# Fitting a minibinder to a GntR C-terminal domain

This site on a GntR C-terminal domain-containing protein from Pseudomonadota mixes small nonpolar side chains and a methionine with glutamates and arginines. A binder has to cover the greasy parts while giving partners to any charges it shields from water. None of these binders has been made or assayed, so structures and outcomes alike are computed.

Target sequence: MELTKRFSDRELEQIVEEATIYMCACPGQVAAQLRSLRELFRYQLQCEVEPGNDLAVHRAIADATARAHVVMEACMEEVLAIEGWDRKTLQMPEGLRRKRSDLLAAED

The 89-residue starting minibinder: SERKRRKKKIILILIEIVKEILEPLKKIRHKVEDEIEEAEGDEERERELNDLLSFVINIEFAYLRILFDLIREFNRVSEELAEEAAAAQ

Folding the sequences together gives this model.
Amino acid sequence: MELTKRFSDRELEQIVEEATIYMCACPGQVAAQLRSLRELFRYQLQCEVEPGNDLAVHRAIADATARAHVVMEACMEEVLAIEGWDRKTLQMPEGLRRKRSDLLAAED
Amino acid sequence: SERKRRKKKIILILIEIVKEILEPLKKIRHKVEDEIEEAEGDEERERELNDLLSFVINIEFAYLRILFDLIREFNRVSEELAEEAAAAQ
């Protein structure tokens, strides 16, 4: 059993980094949640192969996690589109990046 | 507005502290990931490293949540200060 990924793990890290640098919380939060769902899924698969574990519970959690992951990846795509990020480079629009950078600099 | 400016500065300090905590966590995660690849075929070692990976990843997630909560609060206070400045004109 494996998780379908529309965003690679590297892409999610890039989104978190871009969001952190330019103080953009929403895309960063969604990317972080996707990473958390992937870890929960991996953990449940690890539990399924160990002797003595309750297979039914771990499978139920893995199945639900996979469904939530599909929904949240769609959310990631939509949030990037709404915020105007380039889907291929995973960068904020240049105008918005400059505006955020100017705001941060003015606070000094 | 002086109270809000002071709050904003405190939030920035907290953001920097959390970023400093996250950097070594990321490095540890990458190192553990590399060691898992190197331990291929050693089932006991792989199990130990996967348990460690889960532990480190979950700590990283807790701090990422804090980081973006702080960023959201910083942005909220910044907007309130901008509104106060506009209303004063």

The starting design is the first running best, and mutations carry forward only when they improve on the running best.

## 1. Glu60Ala + Asp69Ala

Binder Glu60 forms a salt bridge with target Arg35, while Asp69 only grazes target Gln29. Predicted affinity is far lower, and the variant has no reliable placement. Leaving Arg35 unpaired is a plausible cause, though the mutations are not separated.

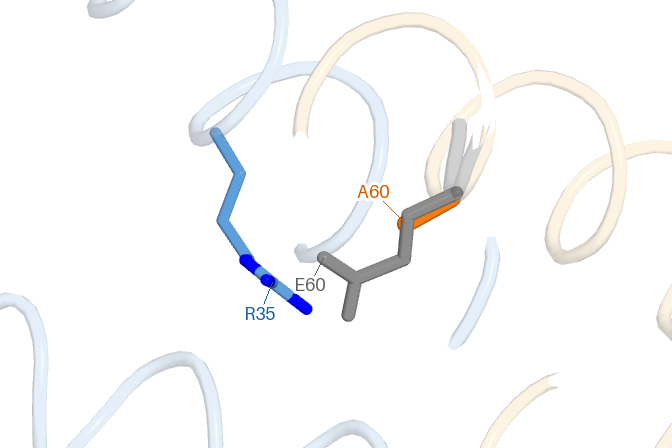
Glu60Ala overlaid on the earlier pose, with the old side chain gray, the new one orange and target Arg35 blue. Throughout, dashed lines are the polar contacts of just the one model drawn; only those that persist from model to model count as bonds in the text.

## 2. Ile71Phe

On the binder's second helix, Ile71 rests against target Met23 and Ala25. The mutant ranks far worse. Its binding mode is uncertain, but this spot may be particular about side-chain shape.

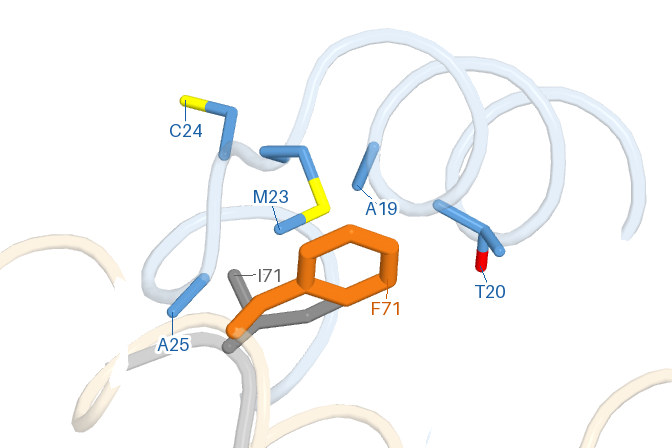
Ile71Phe overlaid on the earlier pose near target Met23 and Ala25.

## 3. Asn50His + Phe68Leu

Binder Asn50 hydrogen-bonds to target Arg42, and Phe68 covers target Val16, Ala19, Ala25, Gly28 and Gln29. The predicted effect is strongly negative, with no convincing complex. Leucine may underfill the space above those mostly small residues, although the histidine could also contribute.

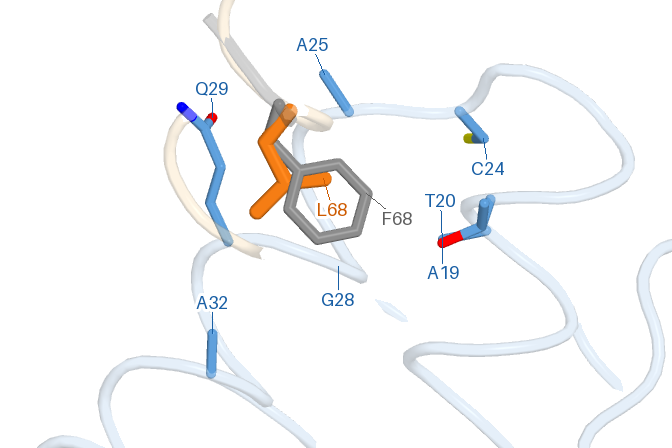
Phe68Leu overlaid on the earlier pose near target Ala19, Ala25 and Gly28.

## 4. Arg29Gln

Arg29, on the binder's first helix, pairs with target Glu13 but also lies near the like-charged target Arg35. Glutamine ranks far lower and leaves the pose unresolved. The salt bridge may be worth more than any relief from repulsion.

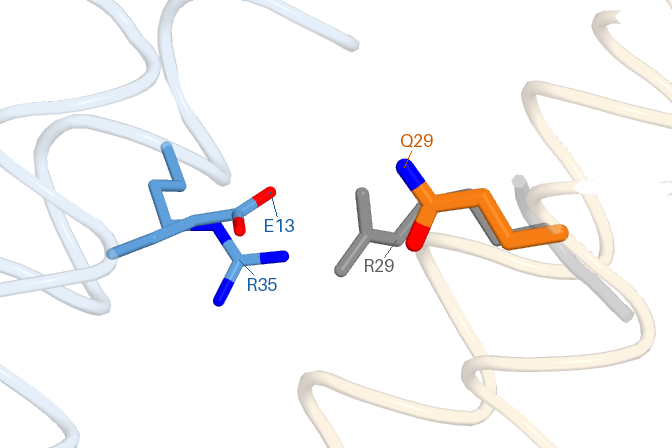
Arg29Gln overlaid on the earlier pose near target Glu13 and Arg35.

## 5. Phe61Trp + Leu64Tyr

Binder Phe61 lies across target Arg35, Ser36 and Glu39, while Leu64 brushes target Val16, Ala32 and Arg35. The pair is far inferior by the score. No dependable pose emerges, perhaps because the larger side chains hold the helices apart.

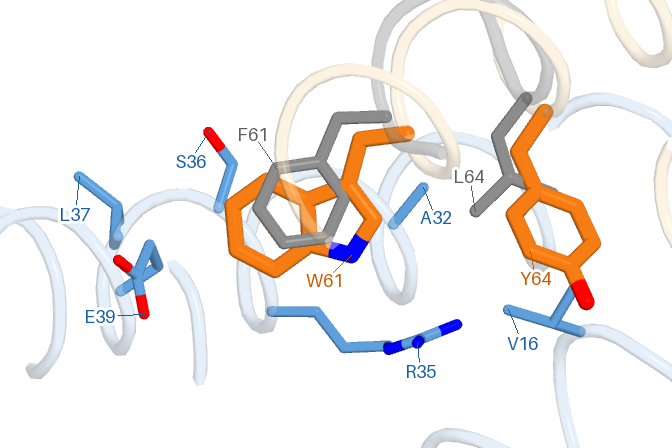
Phe61Trp + Leu64Tyr overlaid on the earlier pose near target Ala32, Arg35 and Ser36.

## 6. Lys8Arg + Asp69Ala

Binder Lys8 lies against target Glu107 and forms a salt bridge with it, and Asp69 skims target Gln29. The variant ranks about the same, so neither mutation is kept.

Arg8 still touches Glu107 and trades the salt bridge for a hydrogen bond to the backbone of target Leu103. Ala69 makes no lasting contact. Asp69 thus looks dispensable, which points toward Glu60Ala as the problem in trial 1.

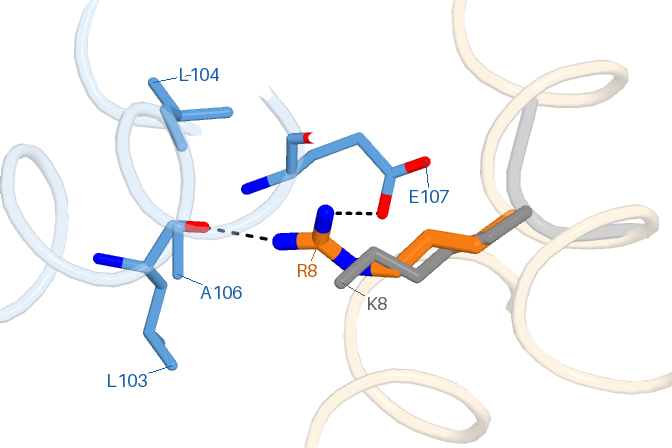
Lys8Arg beside target Leu103, Leu104 and Glu107.

## 7. Leu53Trp

Binder Leu53 leans on target Arg42. With tryptophan, predicted affinity is much lower and the placement doubtful. An indole can stack on arginine, but here it may lack the room.

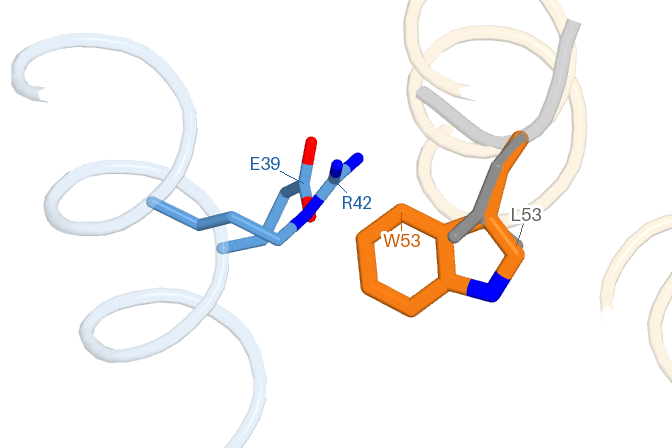
Leu53Trp overlaid on the earlier pose near target Glu39 and Arg42.

## 8. Lys19His + Asn75Asp

Binder Lys19 touches target Thr20, and Asn75 hydrogen-bonds to the backbone of target Met23. This combination ranks far worse, without a trustworthy pose. Aspartate lacks asparagine's side-chain hydrogen-bond donor, which could matter, but the histidine's share is unknown.

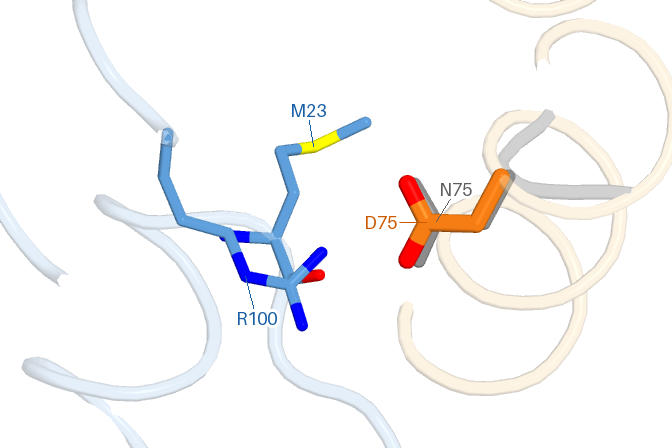
Asn75Asp overlaid on the earlier pose near target Met23 and Arg100.

## 9. Asn50Tyr + Ile71Val

Binder Asn50 hydrogen-bonds to target Arg42, while Ile71 meets target Met23 and Ala25. A large negative effect is predicted, and the docking becomes uncertain. Tyrosine may disrupt the polar contact, valine may leave a gap, or both.

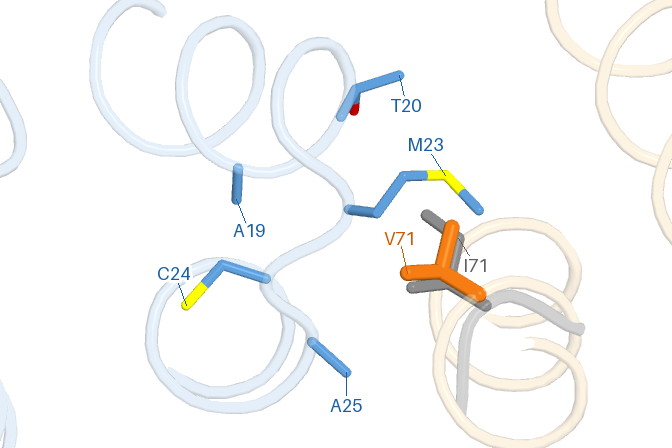
Ile71Val overlaid on the earlier pose near target Met23 and Ala25.

## 10. Lys8His + Ser54Trp

Binder Lys8 pairs with target Glu107, and Ser54 hydrogen-bonds to target Glu39 and Arg42. The variant ranks much lower and cannot be placed reliably. Histidine is mostly neutral and tryptophan is far bulkier than serine, so either could upset the polar contacts.

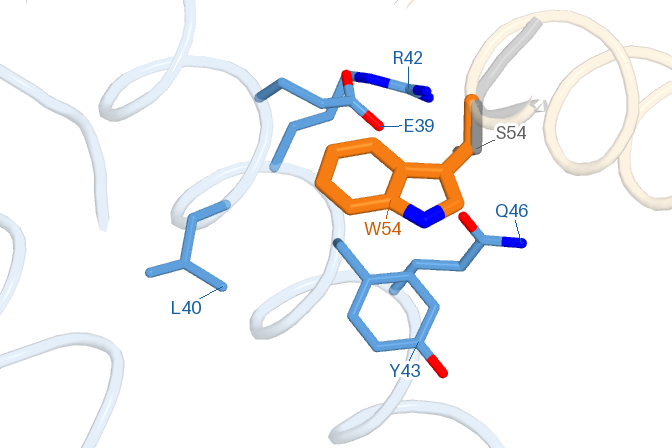
Ser54Trp overlaid on the earlier pose near target Glu39, Arg42 and Tyr43.

## 11. Asn50Trp + Ile71Val

Binder Asn50, the partner of target Arg42, changes again alongside Ile71, which covers target Met23 and Ala25. By the score, the result is far inferior, with no settled pose. Trial 9 also combines valine with an aromatic at position 50, so the blame still cannot be divided.

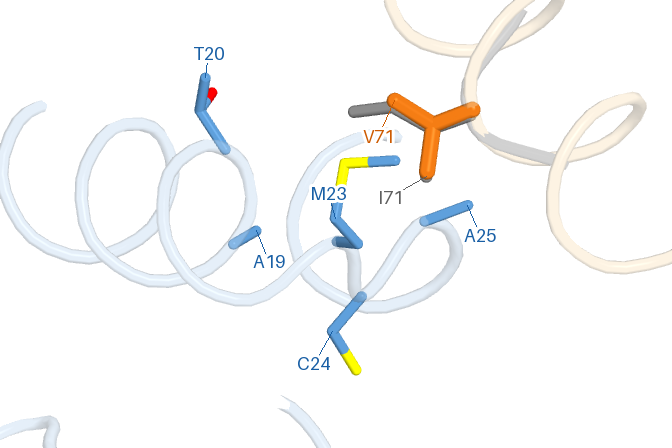
Ile71Val from this pair overlaid on the earlier pose near target Met23 and Ala25.

## 12. Asn75Ile

Binder Asn75, which hydrogen-bonds to the target's Met23 backbone, now changes alone. Predicted affinity is far lower, and no clear complex forms in the model. Isoleucine's side chain cannot make that bond, suggesting that the amide matters.

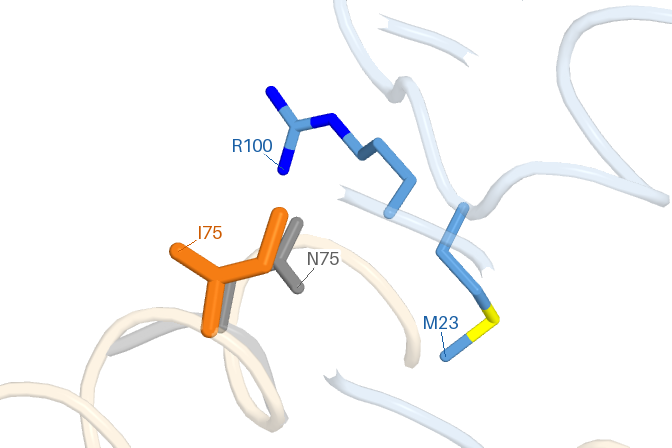
Asn75Ile overlaid on the earlier pose near target Met23 and Arg100.

## 13. Lys8Tyr

Tyrosine replaces the binder lysine that pairs with target Glu107. It ranks far worse, leaving the pose in doubt. Since the arginine variant holds level, a long, positive side chain seems to suit this acidic neighbour.

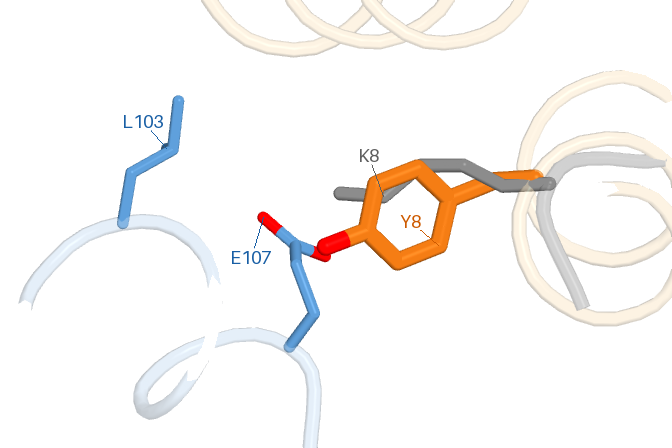
Lys8Tyr overlaid on the earlier pose near target Leu103 and Glu107.

## 14. Arg29Ser

Binder Arg29 reaches target Glu13, close to target Arg35. Serine's predicted effect is strongly negative, with no credible placement. As with glutamine, the missing charge is a likely reason.

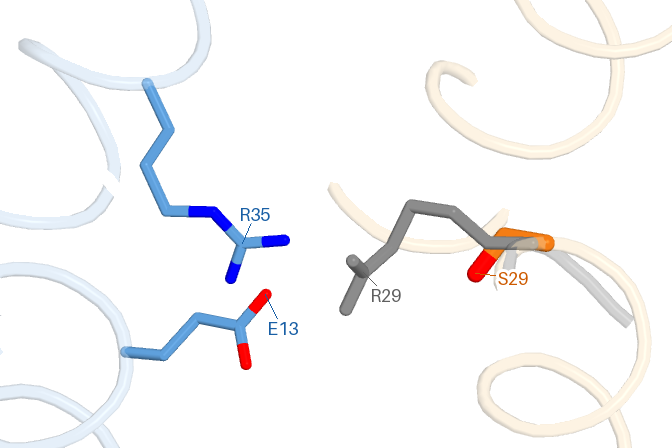
Arg29Ser overlaid on the earlier pose near target Glu13 and Arg35.

## 15. Phe61Gln + Ile71Thr

Binder Phe61 covers target Arg35, Ser36 and Glu39, and Ile71 covers target Met23 and Ala25. The double mutant ranks far lower and its contacts are unresolved. Both replacements are smaller and more polar, so lost hydrophobic packing probably contributes.

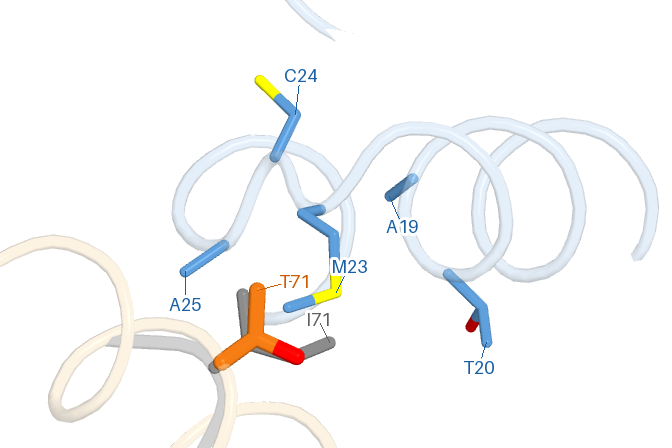
Ile71Thr overlaid on the earlier pose near target Met23 and Ala25.

## 16. Arg29Trp

Tryptophan takes the place of binder Arg29, the salt-bridge partner of target Glu13. Predicted affinity is much lower, again without a firm pose. Neutral replacements of very different sizes all fare badly, strengthening the case for positive charge here.

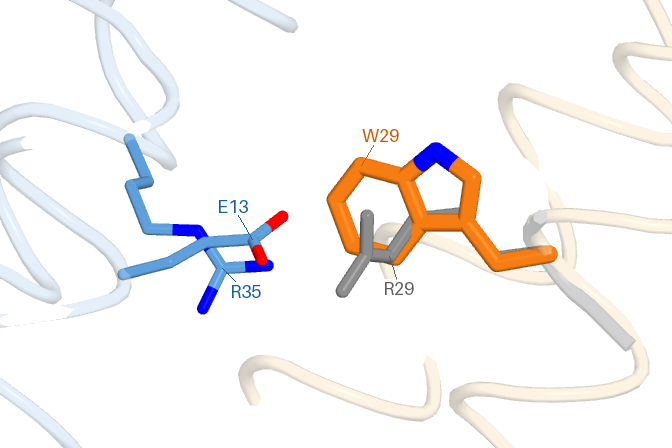
Arg29Trp overlaid on the earlier pose near target Glu13 and Arg35.

## 17. Lys19Leu + Ser54Asn

Binder Lys19 rests on target Thr20, while Ser54 hydrogen-bonds to target Glu39 and Arg42. The pair ranks far higher and becomes the running best.

Leu19 keeps the Thr20 contact. Asn54 bonds to Glu39, gives up Arg42 and settles against target Tyr43. Elsewhere, binder Lys9 and Leu12 gain contacts with target Glu107 and Leu104 respectively, and binder Glu16 forms a salt bridge with target Arg100. Packing is lost between binder Lys8 and target Glu107, Leu67 and target Thr20, and Phe74 and target Leu104.

Leucine may be easier to bury than lysine, and asparagine's extra reach may improve the fit. Neither is tried alone, so the gain belongs to the pair.

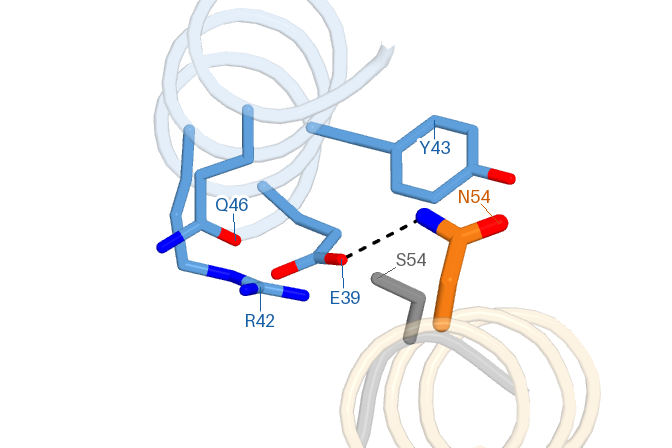
Ser54Asn beside target Glu39, Arg42 and Tyr43.

## 18. Ile57Leu

Binder Ile57 sits against target Glu39. Predicted affinity is higher with leucine, which joins the previous pair in the running best. Leu57 touches the same residue, so the contacts do not explain the gain. Leucine's greater helix propensity is one possibility.

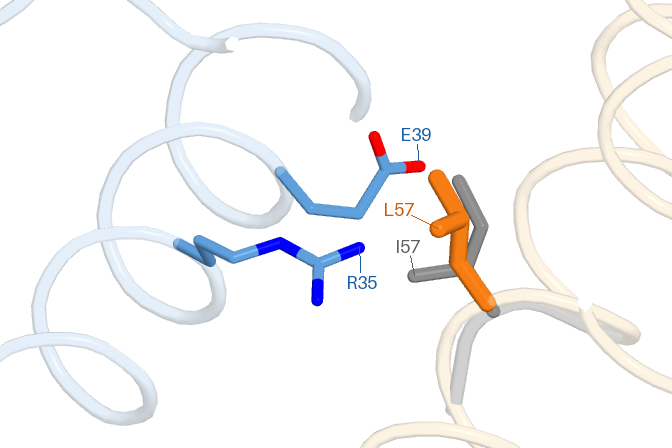
Ile57Leu beside target Arg35 and Glu39.

## 19. Ile71Leu

The same swap is made at binder Ile71, against target Met23 and Ala25. It ranks far worse than the running best and is dropped.

Leu71 keeps both partners, but binder Asp51 loses its hydrogen bond to target Tyr43, Phe68 loses target Ala19, and Arg72 loses target Ala25. Moving the side-chain branch may shift how the whole helix sits.

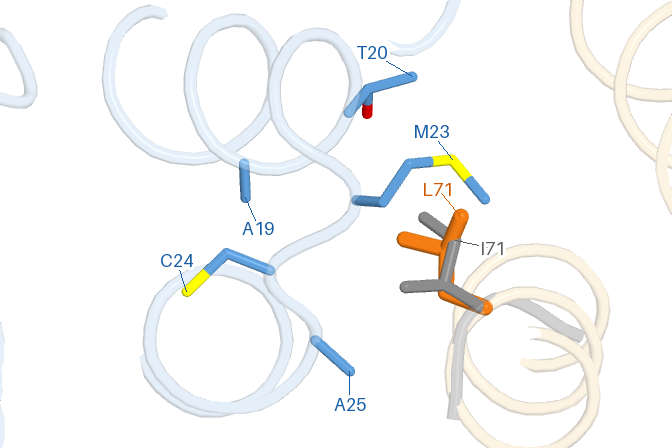
Ile71Leu beside target Ala19, Met23 and Ala25.

## What this target wants from a binder

The best design is that of trial 18, carrying Lys19Leu + Ser54Asn + Ile57Leu. It ranks far higher than the start, and its interface is predicted with confidence.

Final sequence: SERKRRKKKIILILIEIVLEILEPLKKIRHKVEDEIEEAEGDEERERELNDLLNFVLNIEFAYLRILFDLIREFNRVSEELAEEAAAAQ

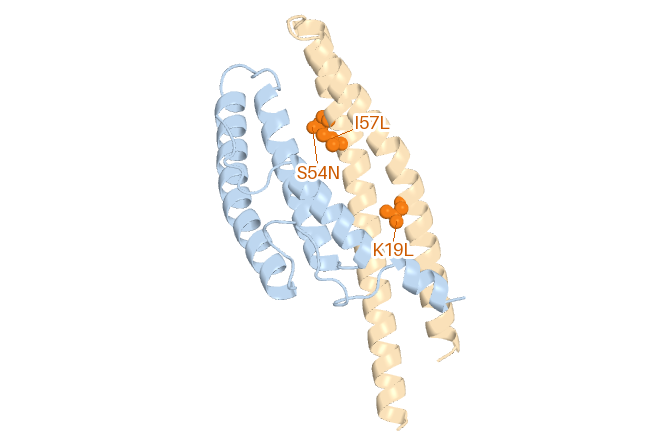
The final complex, with the target pale blue, the binder pale orange and the mutated side chains as orange spheres.

The predictions favor a closely fitted nonpolar core, with binder Phe68 over the patch around target Ala25 and Gly28, Ile71 on target Met23 and Ala25, and Phe61 along target Arg35 to Glu39. The evidence is firmest for Ile71, since the phenylalanines change only in double mutants.

Around that core, they favor positive side chains at binder positions 8 and 29, facing target Glu107 and Glu13, an amide at 75 for the target's Met23 backbone, and probably an acid at 60 for target Arg35. Leucine is preferred at binder position 57, and Leu19 and Asn54 are favored together.

The changes to avoid, by these predictions, are neutralizing those charges, replacing Asn75, putting tryptophan at 53 and reshaping Ile71. Added aromatic bulk at 50, 54, 61 and 64 is also suspect, though tested only in pairs. Even conservative swaps depend on their setting: isoleucine to leucine raises predicted affinity at 57 and sharply lowers it at 71.